Q: The target is a bacterial type II toxin-antitoxin system RelE/ParE family toxin.

Target sequence: MEVRIFAQVEKVLRNESREIRQDLQDILEKLEIGLKLGMPHVKSLGSIFAGLCEIRIKDRNGQFRVIYFLKSDEAIYLIHAFRKKTQKLPSKEIQTILKRLKEISI

Starting minibinder: MSDEEYDRLIERKFRALLRELRRLVREYKRTDPGSRRGRRLYKRVRATYYALKDASKLFPNVRKGFAEAVRLMETI

A model of the two together, with the target as the first chain:
């Protein structure tokens, strides 16, 4: 399964620790071979949009999130990445996710 | 873990993925690409290639090593 990373996500990840990037790489390798992942590492965001998921990573600085969209069984798009500061997913992050989803041919 | 320790870990993992890609490409070339085995091998080749590509984007220290992965894909 192909993984495609938005440039905005690449930029965020370059400013994160090697620990965060390594944990993300380990998860991506599993997704690329077609493994289904769930809690605690991956949460479905299907209530927001079908095929949307959240990768959940921790380090000593807190909670980090990478949002991906599964397009068919063929491609995964990493569309947003951010540090989670509150219990709820802020509306700003949801707006960013929905905006970037429009850039993908569904 | 120090940045240098993570760099060495990442390099070791990248080299392992590159060895796997070499092995898979070699096996694929000996297999009928239209066969069930050939189609399965090709999917594994692509998955391994994308893992190497992603690592090259996430970790600058292995980016130069991705050139071999590109050359391997050009042979099939």
């Amino acid at each position: 399964m192909e993984v495609r990373i938005f440039a905005q996500v690449e930029k965020v990840l370059r400013n994160e620790s090697r620990e965060i990037r390594q944990d993300l790489q380990d998860i991506l390798e599993k997704l690329e071979i077609g493994l289904k992942l769930g809690m605690p590492h991956v949460k479905s965001l299907g209530s927001i949009f079908a095929g949307l998921c959240e990768i959940r990573i921790k380090d000593r600085n807190g909670q980090f999130r990478v949002i991906y969209f599964l397009k068919s069984d063929e491609a995964i798009y990493l569309i947003h990445a951010f540090r989670k500061k509150t219990q709820k997913l802020p509306s700003k992050e949801i707006q960013t996710i929905l905006k970037r989803l429009k850039e993908i041919s569904i | 873990m120090s940045d240098e320790e993570y760099d060495r870990l990442i390099e070791r993992k990248f080299r392992a993925l590159l060895r796997e890609l070499r092995r898979l490409v070699r096996e694929y070339k000996r297999t009928d690409p239209g066969s069930r085995r050939g189609r399965r091998l090709y999917k594994r080749v692509r998955a391994t290639y994308y893992a190497l590509k992603d690592a090259s984007k996430l970790f600058p220290n292995v980016r130069k090593g991705f050139a071999e992965a590109v050359r391997l894909m050009e042979t099939i």

A: Every structure and outcome here reflects a computed prediction of the interface, not a laboratory measurement.

Q: What does Asp3Asn + Asp7Glu do in the binder's first helix?

A: Predicted binding is greatly reduced. In the starting design, the parent for this trial, both aspartates lie against target Arg18 and form salt bridges with it. The variant has no reliable bound arrangement. Asparagine removes a charge and glutamate moves one outward, so either could be responsible.

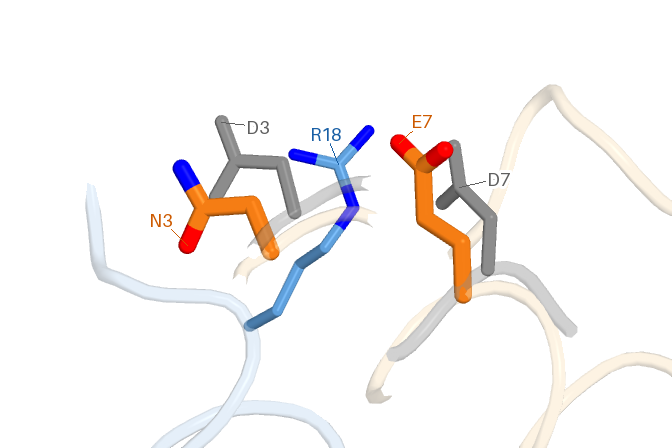
Asp3Asn + Asp7Glu is overlaid on the parent's pose near target Arg18, with old side chains gray, new ones orange and target residues blue. Each close-up shows one of several predicted models, with close polar atoms joined by dashes; the text counts only contacts that most of the models share.

Q: What about Ala47Val, in the second helix?

A: It is predicted to be harmful. Ala47 only grazes target Glu32 and Ile33, and with valine the binder's placement becomes uncertain. Such marginal contacts do not explain the loss.

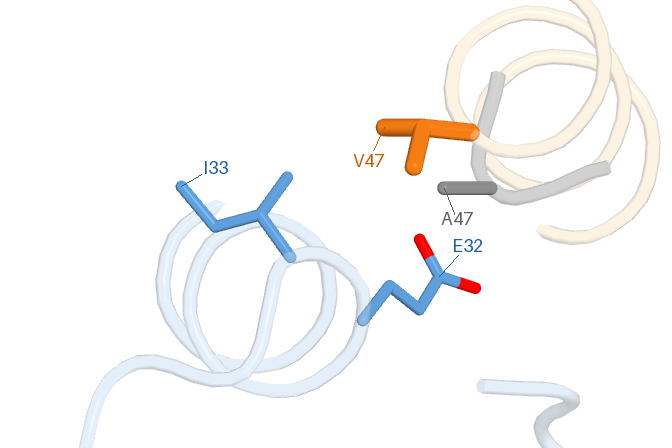
Ala47Val is shown beside target Glu32 and Ile33.

Q: And Tyr49Phe, on the same helix?

A: Predicted binding is much weaker. Tyr49 has no consistent contact with the target, yet removing its hydroxyl leaves no dependable pose. The hydroxyl might matter within the binder, but the interface offers no explanation.

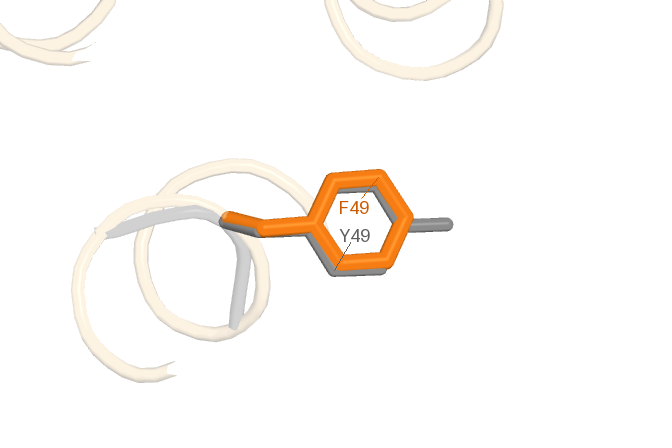
Tyr49Phe is overlaid on the parent's pose, with no target residue near enough to draw.

Q: How does Tyr50Arg + Lys57Asn fare, also in the second helix?

A: The pair reduces predicted binding. Tyr50 rests against target Met1, Glu2 and Glu32 and hydrogen-bonds to Glu2, while Lys57 forms a salt bridge with target Glu10. The variant cannot be placed reliably, perhaps for want of the aromatic ring, the lysine's charge or both.

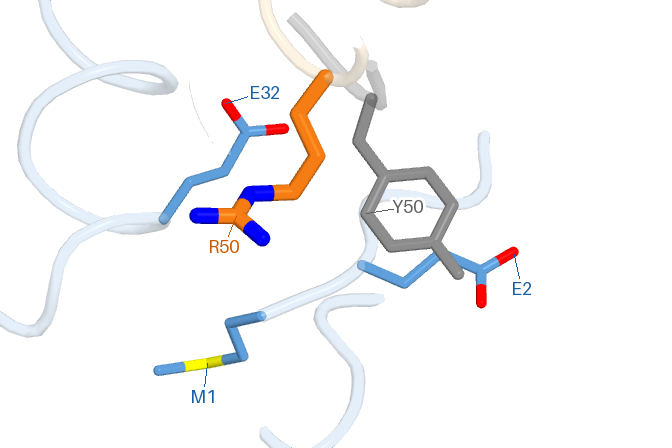
Tyr50Arg is shown with target Met1, Glu2 and Glu32.

Q: What happens with Lys57Glu?

A: Predicted binding is sharply reduced, and no clear pose emerges. A negative side chain replaces the lysine that pairs with target Glu10, plausibly turning attraction into repulsion.

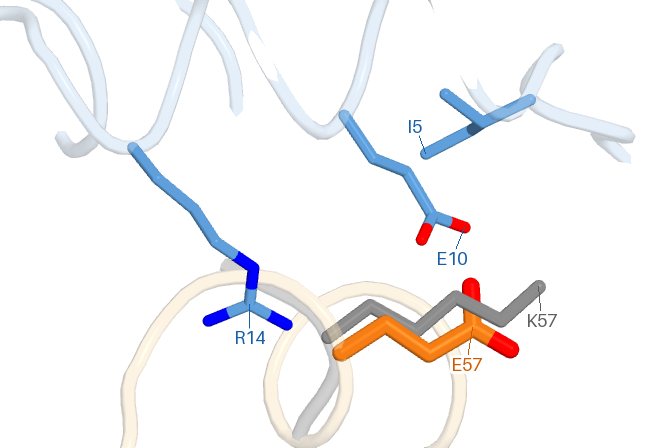
Lys57Glu is overlaid on the parent's pose near target Ile5, Glu10 and Arg14.

Q: And Phe59Gly, in the loop after the second helix?

A: This is predicted to be very harmful. Phe59 lies against target Arg21, whereas the glycine variant has no well-defined placement. Glycine removes the entire ring and allows more backbone motion, and either effect could unsettle the interface.

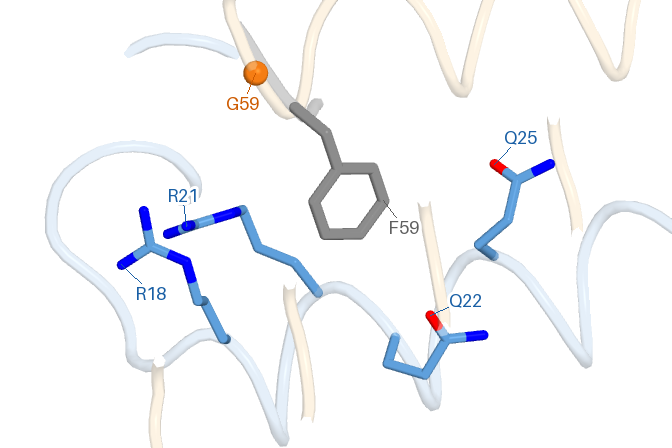
Phe59Gly is overlaid on the parent's pose beside target Arg18, Arg21, Gln22 and Gln25.

Q: What does Asp54Thr do in the second helix?

A: Predicted binding is improved, and this becomes the parent. Asp54 touches target Val3 but holds a negative charge near target Glu32. Threonine instead hydrogen-bonds to Glu32 and packs against target Leu28, so a small neutral side chain probably relieves repulsion while suiting both neighbors. Elsewhere, binder Lys53 gains a salt bridge with target Glu2, and binder Leu58 loses contact with target Leu13.

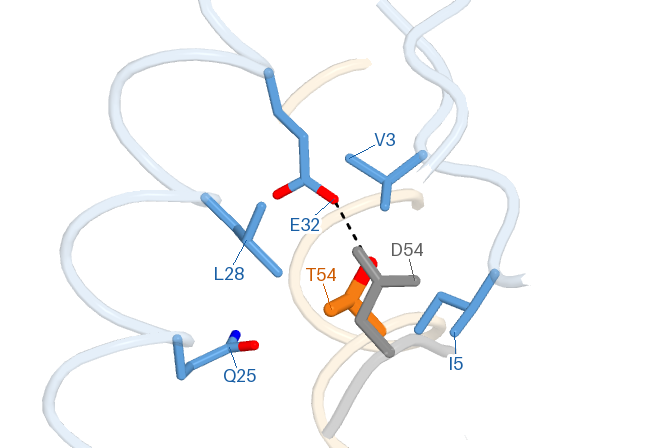
Asp54Thr is shown among target Val3, Ile5, Gln25, Leu28 and Glu32.

Q: How does Phe59Leu fare on this parent?

A: It makes predicted binding much weaker. The Phe59 ring now spans target Arg21, Gln22 and Gln25, and with leucine the pose is uncertain. Being hydrophobic is apparently not enough, and the broad, flat shape may matter.

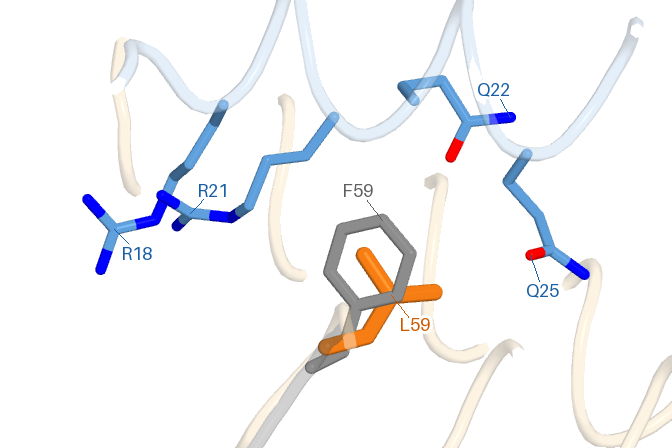
Phe59Leu is shown with target Arg18, Arg21, Gln22 and Gln25.

Q: What about Leu58Phe + Phe59Tyr, where the second helix meets the loop?

A: Together they are predicted to be very harmful. In the parent, Leu58 touches target Gln25 and makes a backbone hydrogen bond with target Arg21, and Phe59 shares that patch. The variant finds no convincing pose. Both side chains grow, so crowding is possible, but this trial cannot separate their effects.

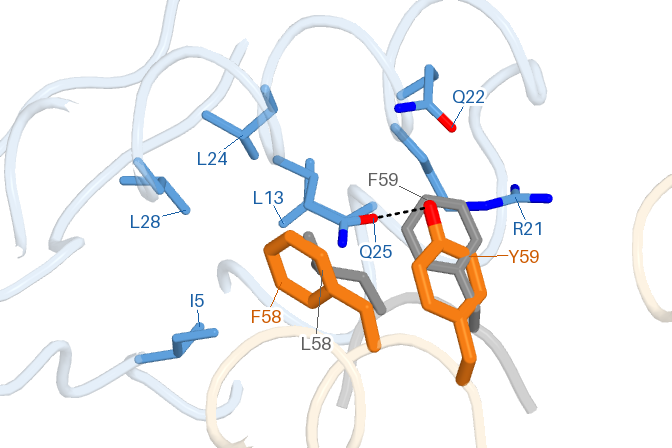
Leu58Phe + Phe59Tyr is shown near target Leu13, Arg21, Gln22, Leu24 and Gln25.

Q: And Asp7Gln, back in the first helix?

A: Predicted binding is greatly reduced. Asp7 forms a salt bridge with target Arg18, which the longer, neutral glutamine cannot do. That is a likely contributor, although the variant's placement is too uncertain to show its contacts.

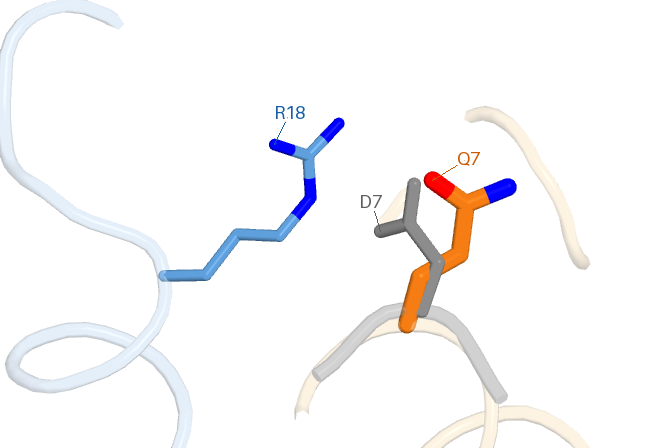
Asp7Gln is shown beside target Arg18.

Q: What comes of Ala47Val + Ala51Ile in the second helix?

A: Predicted binding is much stronger, and both substitutions are carried forward. Val47 touches target Ile33, as Ala47 does in the parent. Ala51 makes a backbone hydrogen bond with target Gln25, whereas Ile51 lies against target Glu29 and Glu32. The gain comes even though binder Lys13 loses its salt bridge with target Asp26 and binder Tyr50 loses contact with Glu32.

Isoleucine may fill space along the glutamates' nonpolar stems. However, it never appears without Val47, and the harmful result for Ala47Val alone comes from a different parent, so the credit belongs to the pair.

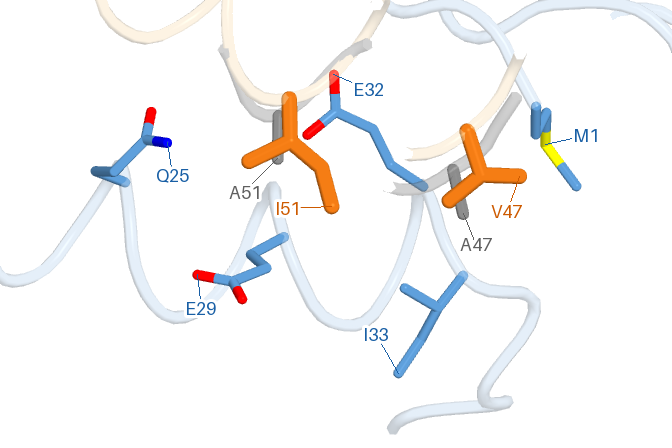
Ala47Val + Ala51Ile is shown with target Met1, Gln25, Glu29, Glu32 and Ile33.

Q: What does Leu9Lys do in the first helix?

A: It is predicted to be helpful, and the variant becomes the parent. Leu9 has no lasting target contact, and Lys9 only brushes target Gln22. One helical turn away, however, binder Lys13 gains salt bridges with target Asp26 and Glu29. The benefit may be indirect, through a shift of the helix or extra positive charge near this acidic patch.

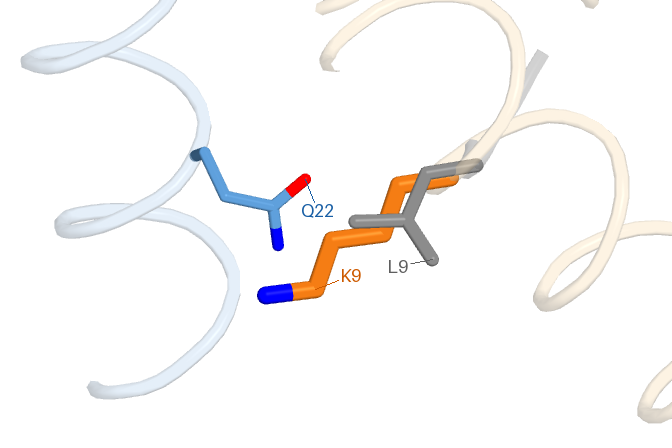
Leu9Lys is shown beside target Gln22.

Q: How about Leu58Lys?

A: Predicted binding is far weaker. In this parent, Leu58 nestles against target Leu13, Leu24 and Gln25 and keeps its backbone hydrogen bond with target Arg21. The lysine variant lacks a reliable pose, probably because burying a charge beside those leucines is costly.

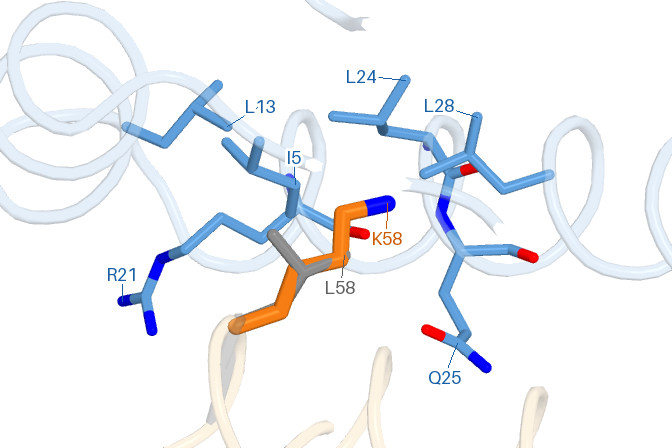
Leu58Lys is overlaid on the parent's pose near target Leu13, Arg21, Leu24 and Gln25.

Q: And Leu58Ile?

A: Predicted binding is essentially unchanged, so the parent keeps leucine. Ile58 retains the backbone hydrogen bond with target Arg21 and the contact with Leu24, and leans on Arg21 in place of Leu13 and Gln25. The site seems to accept a differently branched hydrophobic side chain of the same size.

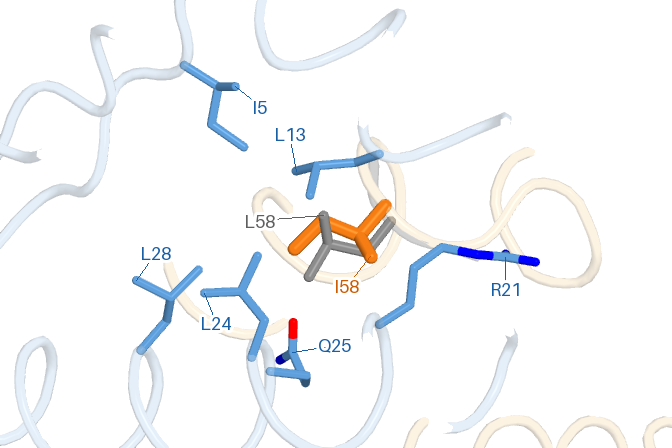
Leu58Ile is shown among target Leu13, Arg21, Leu24 and Gln25.

Q: What about Lys13Asp + Lys57Trp, in the first and second helices?

A: The combination weakens predicted binding. Lys13 pairs with target Asp26 and Glu29, while Asp13 makes no persistent contact. Lys57, which here rests on target Ile5, gives way to a tryptophan covering target Val3, Arg4 and Ile5. Binder Leu58 also loses contact with target Leu24. The lost salt bridges may outweigh the wider packing, but neither substitution is tested alone.

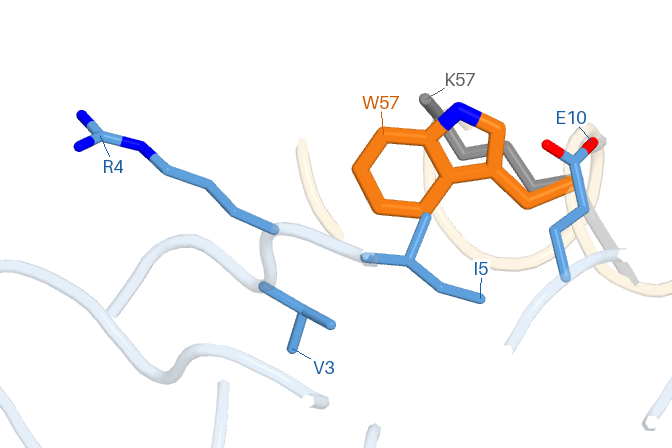
Lys57Trp is shown with target Val3, Arg4, Ile5 and Glu10.

Q: What is the effect of Phe59Thr?

A: It is predicted to be very harmful. Where phenylalanine covers target Arg21, Gln22 and Gln25, threonine scarcely reaches Gln25. It appears too small to replace the ring's packing surface.

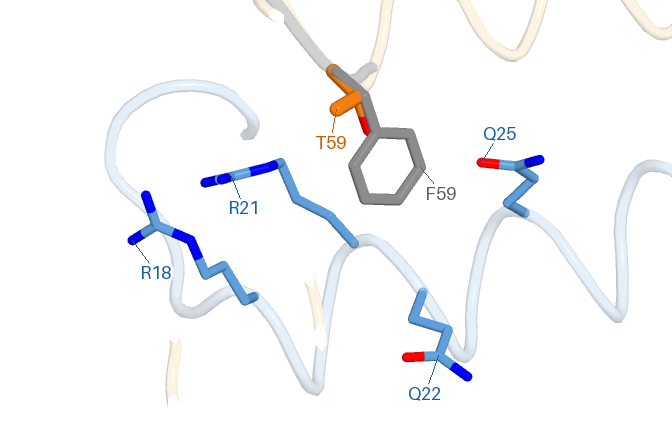
Phe59Thr is shown near target Arg18, Arg21, Gln22 and Gln25.

Q: And Asp7Glu by itself?

A: Predicted binding is much reduced. Glu7 still forms a salt bridge with target Arg18 but lacks aspartate's packing against it. Since the charge is the same, side-chain length seems to matter here.

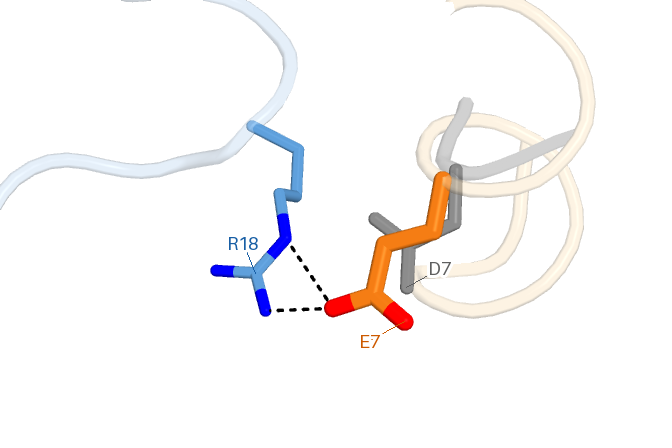
Asp7Glu is shown beside target Arg18.

Q: How does Asp7Glu + Phe59Leu fare?

A: This pair leaves predicted binding far weaker. Here Glu7 keeps both the salt bridge and the packing with target Arg18, so lost packing is not an inevitable effect of glutamate. Leu59 touches target Gln22 and Gln25 but misses Arg21. Binder Phe14 gains contact with Gln25, while binder Tyr6 leaves target Arg18 and Glu19, and binder Lys13 loses its salt bridge with target Asp26.

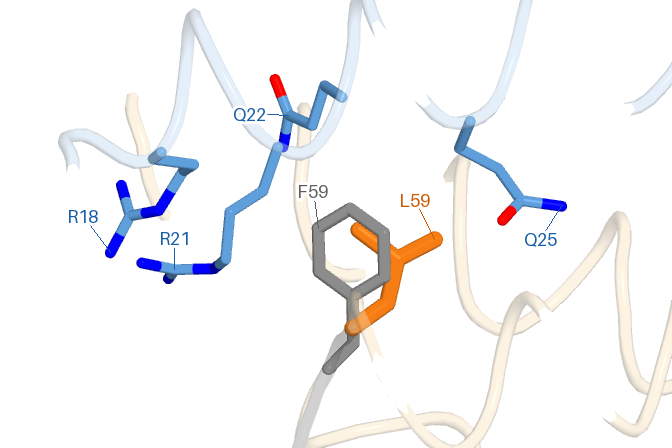
Phe59Leu, from the paired substitution, is shown with target Arg18, Arg21, Gln22 and Gln25.

Q: What does Phe59Leu do alone on this parent?

A: Predicted binding is greatly reduced. Leucine again keeps target Gln22 and Gln25 and loses Arg21. Binder Phe14 again meets Gln25, and binder Tyr6 loses target Arg18 and Glu19. Those shifts therefore do not require Asp7Glu, which suggests that the ring at position 59 also helps seat the first helix.

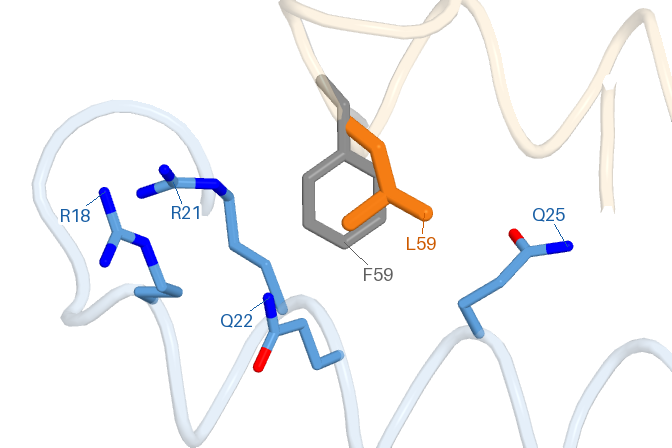
Phe59Leu alone is shown with target Arg18, Arg21, Gln22 and Gln25.

Q: Which design is best overall?

A: It is the one carrying Leu9Lys + Ala47Val + Ala51Ile + Asp54Thr. Its predicted binding is much stronger than the starting design's, and its interface is modelled with confidence.

Final sequence: MSDEEYDRKIERKFRALLRELRRLVREYKRTDPGSRRGRRLYKRVRVTYYILKTASKLFPNVRKGFAEAVRLMETI

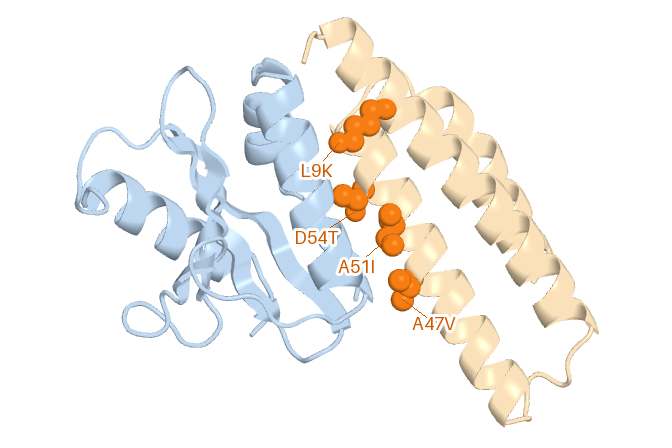
The final complex shows the target in pale blue and the binder in pale orange, with side chains that differ from the start as orange spheres.

Q: What does this target want from a binder?

A: On the binder's first helix, the predictions favor complementary charges: Asp3 and Asp7 against target Arg18, with Tyr6 packed alongside, and Lys13 against target Asp26 and Glu29. Position 7 prefers aspartate to glutamate or glutamine, and the peripheral position 9 prefers lysine to leucine.

On the second helix, they favor Val47 and Ile51 together against target Glu29, Glu32 and Ile33, and a small neutral hydrogen-bonding residue, Thr54, beside target Leu28 and Glu32. Binder Tyr50 and Lys53 engage the target's N-terminal end. Position 58 suits leucine or isoleucine near target Leu24, and position 59 suits phenylalanine across target Arg21, Gln22 and Gln25.

The predictions argue against acidic residues at binder positions 54 and 57, and probably 13, all near target acids. They also disfavor lysine at 58, smaller side chains at 59 and, for reasons the contacts do not reveal, removing the hydroxyl of binder Tyr49.